# Mutating an antibody Fv against a bS18 alanine N-acetyltransferase

The target is the [ribosomal protein bS18]-alanine N-acetyltransferase of a Marinimicrobia bacterium.

Target sequence: MEKEVIIREAKVNDIEKIMEIERVSFENPWSKPSFFRVMVDDVTKFFVADIDGKVVGYIVYWIIEDEAHVANIAVHPEMRGRGIGKKLLEKVLLDSREKNVSCINLEVNEKNEVAKNFYFKYGFEIVGVRKRYYSGHDDALLLTKKIER

Starting Fv, numbered sequentially along each chain: VH: EVQLQESGPSLVKPSQTLSLTCSVTGDFGIFDEWSWIRKFPGNKLEYMGYIIFPYLTDYHPSLKSRISITRDTSKNQHYLQLSSVTTEDTATYYCANDPYGYWGEGTLVTVSA VL: DIVLTQSPATLSVTPGDSVSLSCRASQSVSNYLHWYQQKSHESPRLLIKYASTLESGIPSRFSGSGSGTDFTLSINSVETEDFGMYFCQQDLGFPITFGGGTKLEIK

The two are predicted to dock like this:
Amino acid sequence: MEKEVIIREAKVNDIEKIMEIERVSFENPWSKPSFFRVMVDDVTKFFVADIDGKVVGYIVYWIIEDEAHVANIAVHPEMRGRGIGKKLLEKVLLDSREKNVSCINLEVNEKNEVAKNFYFKYGFEIVGVRKRYYSGHDDALLLTKKIER
Amino acid sequence: EVQLQESGPSLVKPSQTLSLTCSVTGDFGIFDEWSWIRKFPGNKLEYMGYIIFPYLTDYHPSLKSRISITRDTSKNQHYLQLSSVTTEDTATYYCANDPYGYWGEGTLVTVSA
Amino acid sequence: DIVLTQSPATLSVTPGDSVSLSCRASQSVSNYLHWYQQKSHESPRLLIKYASTLESGIPSRFSGSGSGTDFTLSINSVETEDFGMYFCQQDLGFPITFGGGTKLEIK
């Protein structure tokens, strides 16, 4: 039986599972207090991907003026390849259209081929490079998706 | 490599505002946490607060009325301002990038009349 | 605030000894407890994160254990470079707090 992925607002009780995913996904993970701080902020959007009550991914983004910025996105390594990342990005795209946002911005490590291909597939384009951004070694690619009307 | 360097005055008079700058080379990007920690005489450490780009901050409750942490993305710097200082604010001040394995060298600030 | 109490305050040892440093939290911090080393005239250095995970580049003679309220940092066969201050730190909740430190010194 296929299980439905539900995108819903993050809750305090989700933070522990979010931390588990964050710790295995990033060399420089966010702190637990930081996730709580973004959760209670009025401007910041914080959603989880939920399968049968289990958090399997999350996204944090901002909409400031006419631009959206994806600050953090992750899917549990064991749950990748199931379209969960797509559903998380679709939430940002939907919210951006409702708020007349002109573009969605994010940054990705130049050597992360899986993430790059994912973002290119969904209409993101390279608009800049930040040299030696990740851990002082790898460049960050600045990606933008224009929102068409 | 990531390098963090604190700068600012080493001597501040009571009732003035302490202003420090943290400069970062080897940049971890706009979305990282940026923290200020201080070490008092006697080796007591206090986590003062942090900023998550672009504007979200959280401060130690005892400092909340007089602390401000801000960032200038164009310069890859972040700043600490602590108003109405007293001699009890004499400490070595560190900036740090999350995770807490990247600390600056620290700068001693003395508050004295 | 979550208070972290470190003991002993000072530990005098000969290089080659194995030692354990204690950190006790005033309430459970789960595994959100980290250990730092600070040598004279240096910045703190992360040794152990999340109670027991050794930070990259830290010698394997360091190890951490515990959960909840009771945590231990162990050094197997102390080397001369290990002398200095050791701090525990919790980030289960805000404010983030540090322990008072343990000074490891040569006998």

All structures and binding effects described here are computed, and none has been measured.

## Heavy CDR-H2 and light CDR-L3

The first candidate carries heavy Y55→W and is predicted to bind more strongly than the starting design. The tyrosine, in CDR-H2, lies against target D41, V43 and W62 and hydrogen-bonds to D41. Tryptophan gives up that bond but keeps the same neighbours, which suggests that a broad aromatic surface beside the valine and tryptophan is worth more than the hydroxyl. This candidate becomes the incumbent, the best design so far and the parent of the next.

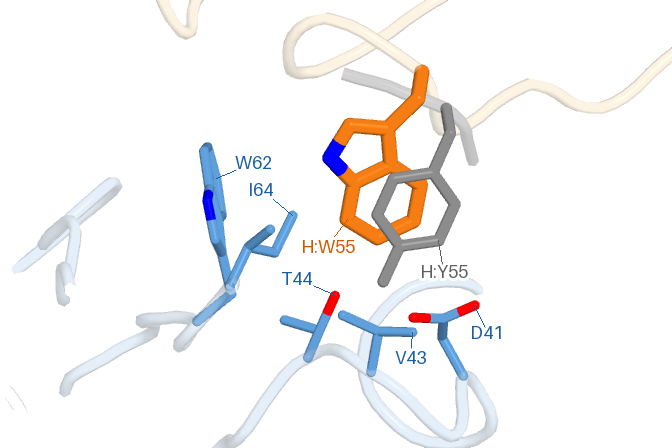
Heavy Y55→W beside target D41, V43 and W62, with the old side chain in gray, the new one in orange and target residues in blue. Dashes in these pictures mark polar contacts in a single prediction; only those that persist from model to model count as bonds in the text.

When light L92→D is introduced into the incumbent, predicted binding improves. The CDR-L3 leucine simply rests against target K32, whereas aspartate forms a salt bridge with it, apparently outweighing the like charge of nearby target E16. Contacts also appear in CDR-H1, including a hydrogen bond from heavy D32 to target N28, so the gain may not be wholly local. The mutation is kept.

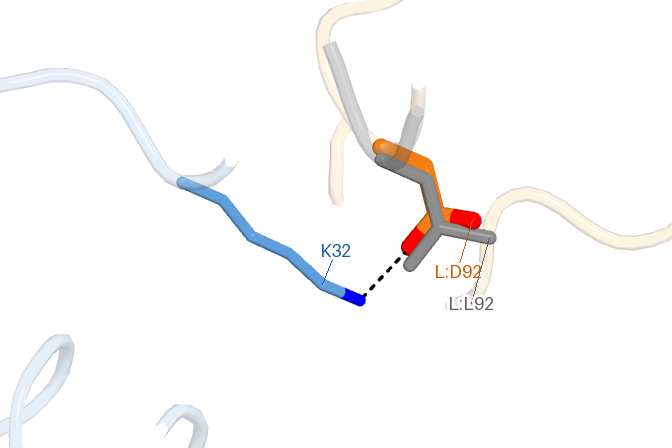
Light L92→D beside target K32.

Light D92→E likely leaves complex formation about unaffected in the model. Glutamate preserves both the salt bridge to target K32 and the proximity to target E16. Its longer chain adds contact with the lysine while some CDR-H1 contacts lapse, with no evident net benefit. The incumbent retains aspartate.

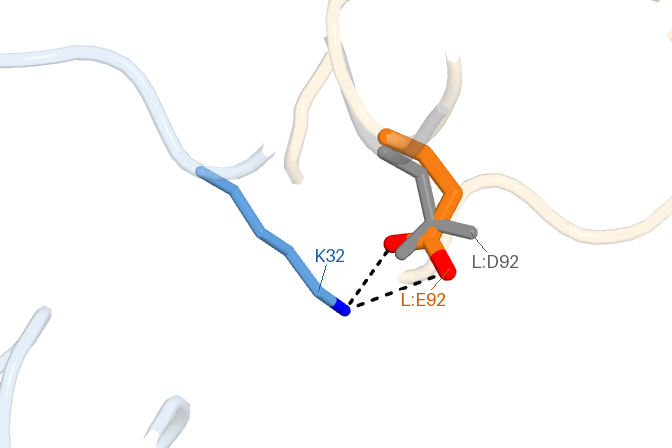
Light D92→E beside target K32.

## The heavy-chain loops and the surface near target R23

Heavy I30→D and heavy T57→D are evaluated together, and the predicted effect on binding is unfavorable. In CDR-H1, the isoleucine touches target E107 and R130, but the aspartate finds no stable partner. Heavy position 57, in CDR-H2, keeps its hydrogen bond to target R37, a backbone interaction that survives the change of side chain. The whole pose also shifts. The added negative charge may be responsible, but neither mutation can be singled out, and both are dropped.

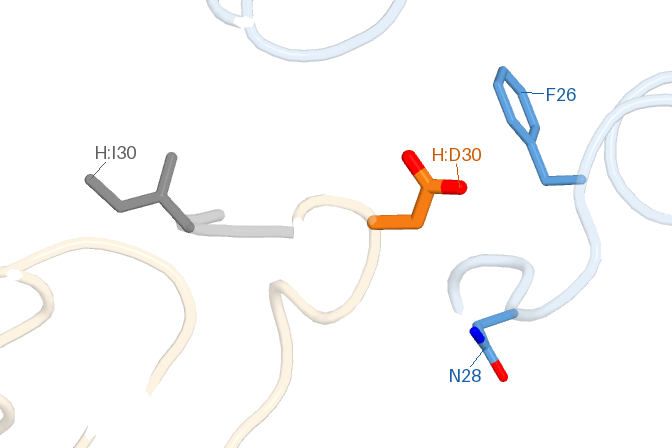
Heavy I30→D near target F26 and N28, with the old binder superimposed on the new pose.

Within the binding region, the pair heavy Y100→E and light Y50→D is predicted to disfavor binding strongly. Beforehand, heavy Y100 in CDR-H3 lies against target P29, and light Y50 in CDR-L2 against target R23. Both new carboxylates form salt bridges with that arginine, while heavy F53 loses touch with target V38. The bridges plausibly fail to repay the removal of two aromatic rings and the cost of stripping water from two acids drawn to one partner. The incumbent stands.

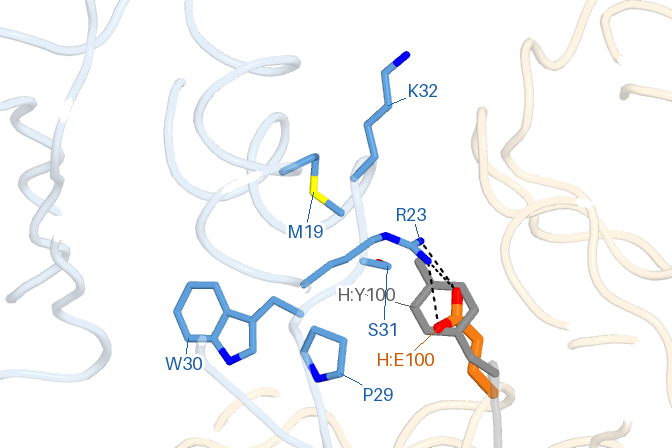
Heavy Y100→E among target R23, P29 and W30.

The candidate with heavy F31→I is expected to bind about as strongly as the incumbent. This CDR-H1 phenylalanine reaches target W62 and A71, both on strands, and makes a backbone hydrogen bond to target W30. Isoleucine instead meets the target's loop residue N28. Heavy W55 meanwhile gains contact with target D41 and T44, which may offset the loss. Phenylalanine stays in place.

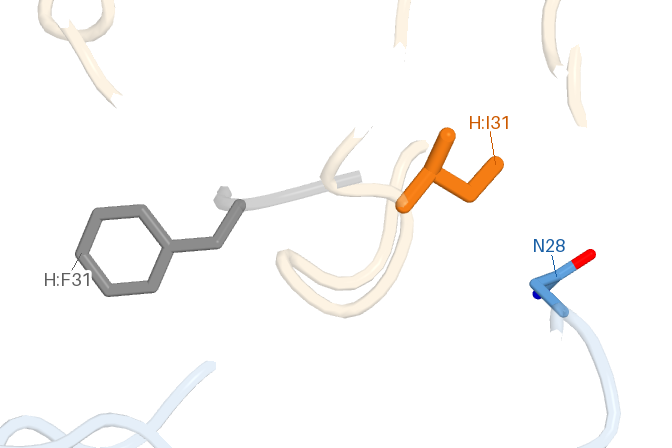
Heavy F31→I near target N28, with the old binder superimposed on the new pose.

When heavy D58→L is introduced into CDR-H2, predicted binding holds steady. Aspartate only grazes target R37, and leucine settles against it more fully. Heavy E33 gains contact with target W30 and S31, but heavy F53 and P54 part from target V38 and W62, respectively. The changes seem to cancel, and the mutation is not adopted.

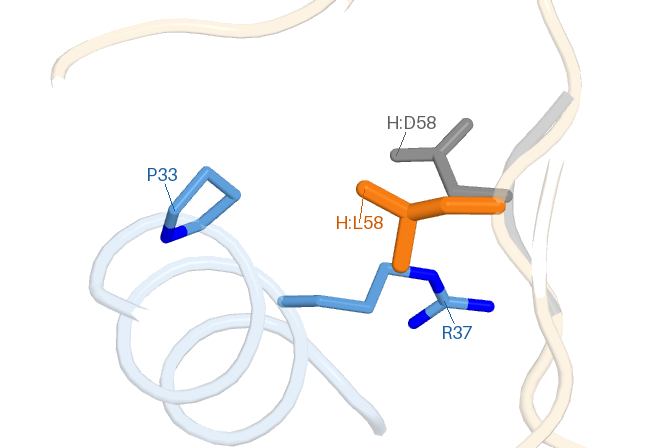
Heavy D58→L beside target P33 and R37.

Heavy I30→N likely makes little difference to modelled complex formation. Asparagine surrenders the isoleucine's contact with target R130 and only brushes target E107, so these contacts appear dispensable. The earlier decline with two aspartates therefore more plausibly reflects charge, or the change at heavy position 57, than the loss of isoleucine itself. The incumbent is unchanged.

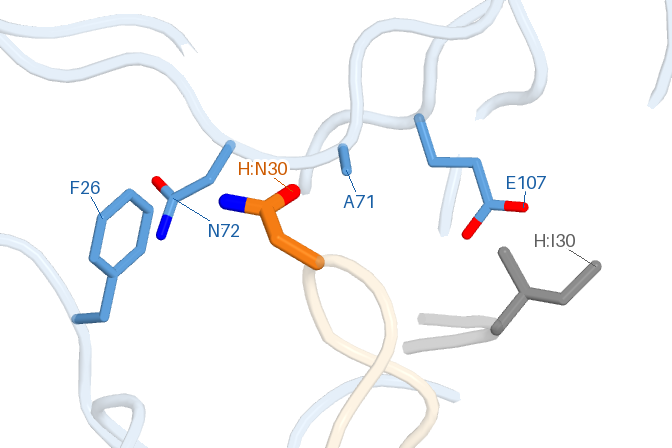
Heavy I30→N near target F26, A71, N72 and E107, with the old binder superimposed on the new pose.

Heavy I52→S is evaluated alone, and the prediction is strongly unfavorable. The CDR-H2 isoleucine sits against target W30. With serine, the binder cannot be placed reliably on the target, so no new contacts can be described. A reasonable inference is that a small polar side chain removes a hydrophobic support on which the pose depends. Isoleucine is retained.

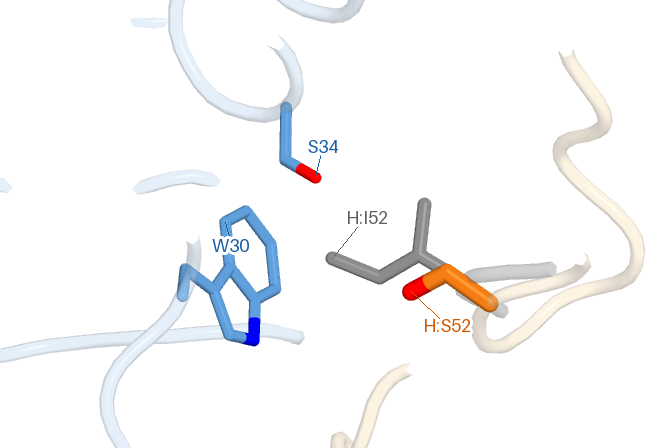
Heavy I52→S beside target W30 and S34.

## The target loop around N28 and P29

In the binding loops, heavy Y100→R together with light N31→D is predicted to favor binding. The arginine replaces the tyrosine's contact with target P29 by a hydrogen bond to that residue's backbone. In CDR-L1, the asparagine scarcely reaches target R23, whereas aspartate forms a salt bridge with it. CDR-H1 loses some hydrogen bonding, yet the pair prevails and enters the incumbent. One acid beside target R23, with light Y50 intact, may suit this surface better than the two tried earlier, although the credit cannot be divided between the mutations.

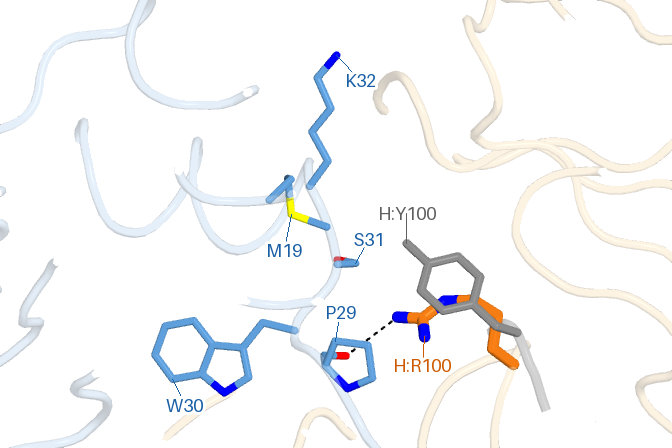
Heavy Y100→R among target M19, P29, W30 and S31.

The next candidate combines heavy F28→Y, F31→L and P99→N, and its computed binding is stronger than the incumbent's. Heavy position 28 trades a marginal touch on target E107 for a backbone hydrogen bond to target R130. Heavy L31, unlike the earlier isoleucine, preserves contact with target W62 and A71, and it restores the backbone bond to target W30. In CDR-H3, the proline has no lasting partner, but asparagine meets target N28, as does heavy R100, which releases its bond to target P29. Heavy Y50 also gains a hydrogen bond to target S34. A closer fit along the target loop may explain the gain, but no mutation is isolated, and all three are carried forward.

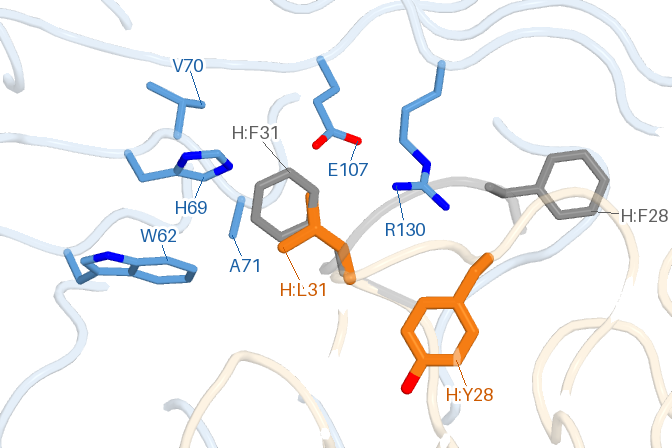
Heavy F31→L and F28→Y among target W62, A71, E107 and R130.

## The light-chain face and CDR-H2

When heavy Y50→T and light Y32→G are introduced, predicted binding declines sharply. Light Y32, in CDR-L1, spans the target's helical residues E16, M19 and K32 and hydrogen-bonds to E16, none of which glycine maintains. The CDR-H2 threonine loses the bond to target S34 and touches target R37 instead. Heavy F53 also withdraws from target V38 and T44, and a new salt bridge from heavy D58 to target R37 does not rescue the candidate. Either tyrosine, or both, could account for the decline, and both are retained.

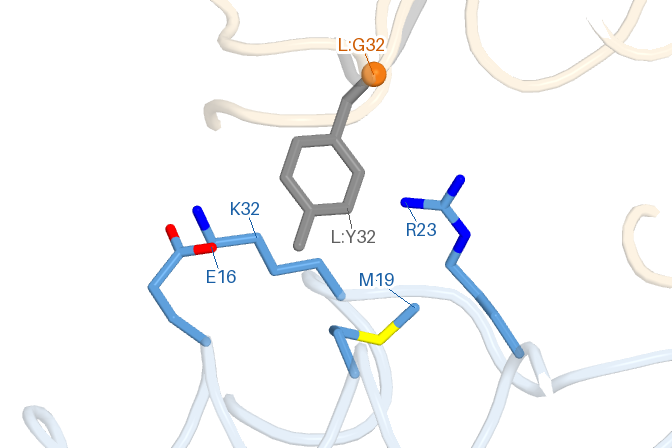
Light Y32→G among target E16, M19, R23 and K32.

Light Y50→V likely leaves predicted complex formation much as it is. The tyrosine contacts target R23 and P29, while valine keeps only the arginine, which light Y32 now also touches. An aromatic ring thus seems unnecessary here, and its removal alone probably does not explain the earlier decline involving light Y50→D. The incumbent keeps tyrosine.

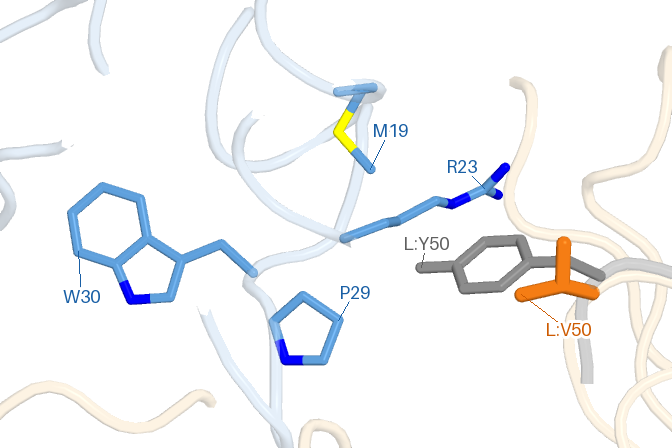
Light Y50→V near target M19, R23, P29 and W30.

Taken together, heavy L56→Y, light K49→S and light G93→I are predicted to disfavor binding strongly. The CDR-H2 tyrosine keeps the leucine's contacts with target R37, V38 and D41, extends to target W62 and hydrogen-bonds to target T44. Light K49, a framework residue, bonds to the backbone of target E27, whereas serine has no stable contact. In CDR-L3, glycine lies just within reach of target P33, and isoleucine engages nothing consistently. Heavy L31 and E33 also lose their packing against target W62 and W30, respectively. Added bulk or the missing lysine bond could be responsible, and none of the three mutations is kept.

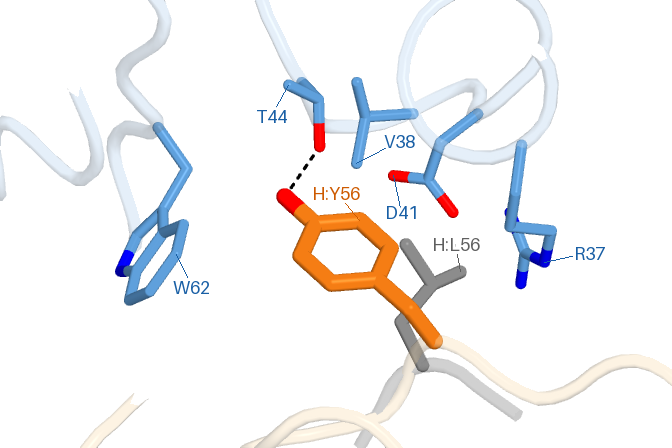
Heavy L56→Y among target R37, V38, D41, T44 and W62.

## The interface as a whole

The best design carries heavy F28→Y, F31→L, Y55→W, P99→N and Y100→R, with light N31→D and L92→D. It is predicted to bind far better than the starting Fv, and its interface is modelled with confidence.

Final Fv: VH: EVQLQESGPSLVKPSQTLSLTCSVTGDYGILDEWSWIRKFPGNKLEYMGYIIFPWLTDYHPSLKSRISITRDTSKNQHYLQLSSVTTEDTATYYCANDNRGYWGEGTLVTVSA VL: DIVLTQSPATLSVTPGDSVSLSCRASQSVSDYLHWYQQKSHESPRLLIKYASTLESGIPSRFSGSGSGTDFTLSINSVETEDFGMYFCQQDDGFPITFGGGTKLEIK

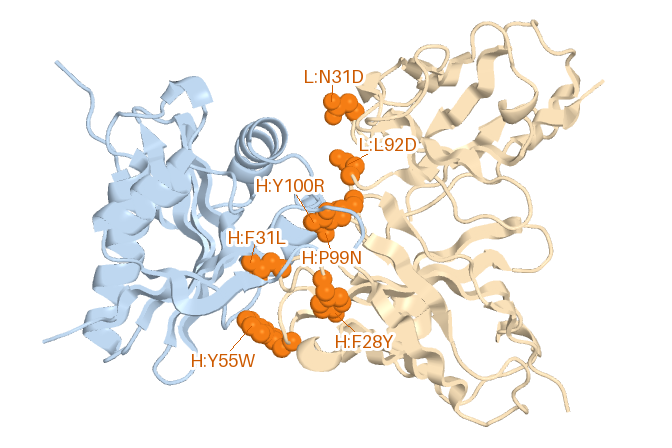
The final complex, with the target in pale blue, the binder in pale orange and side chains that differ from the start as orange spheres.

The predictions favor a hydrophobic core built on CDR-H2. Heavy I52 meets target W30, heavy F53 lies among target W30, V38 and W62, and a large aromatic at heavy position 55 covers target V43, W62 and I64. Heavy L31 extends this patch, while heavy E33 and Y50 supply hydrogen bonds around target S31 and S34. Polar heavy N99 and R100 face target N28, though each is supported only in combination with other mutations.

On the light chain, the predictions favor an acid of either length at position 92 for target K32. Less directly, they support an acid at position 31 for target R23, tyrosine at 32 across target E16 and M19, and lysine at 49 for the backbone of target E27. Heavy positions 30, 31 and 58 and light position 50 tolerate the uncharged replacements tried.

The predictions argue against a small polar residue at heavy position 52, removing heavy Y50 and light Y32 together, and paired acids at heavy 30 and 57 or at heavy 100 and light 50. They also suggest that a new salt bridge or hydrogen bond is worth having only if the surrounding fit survives.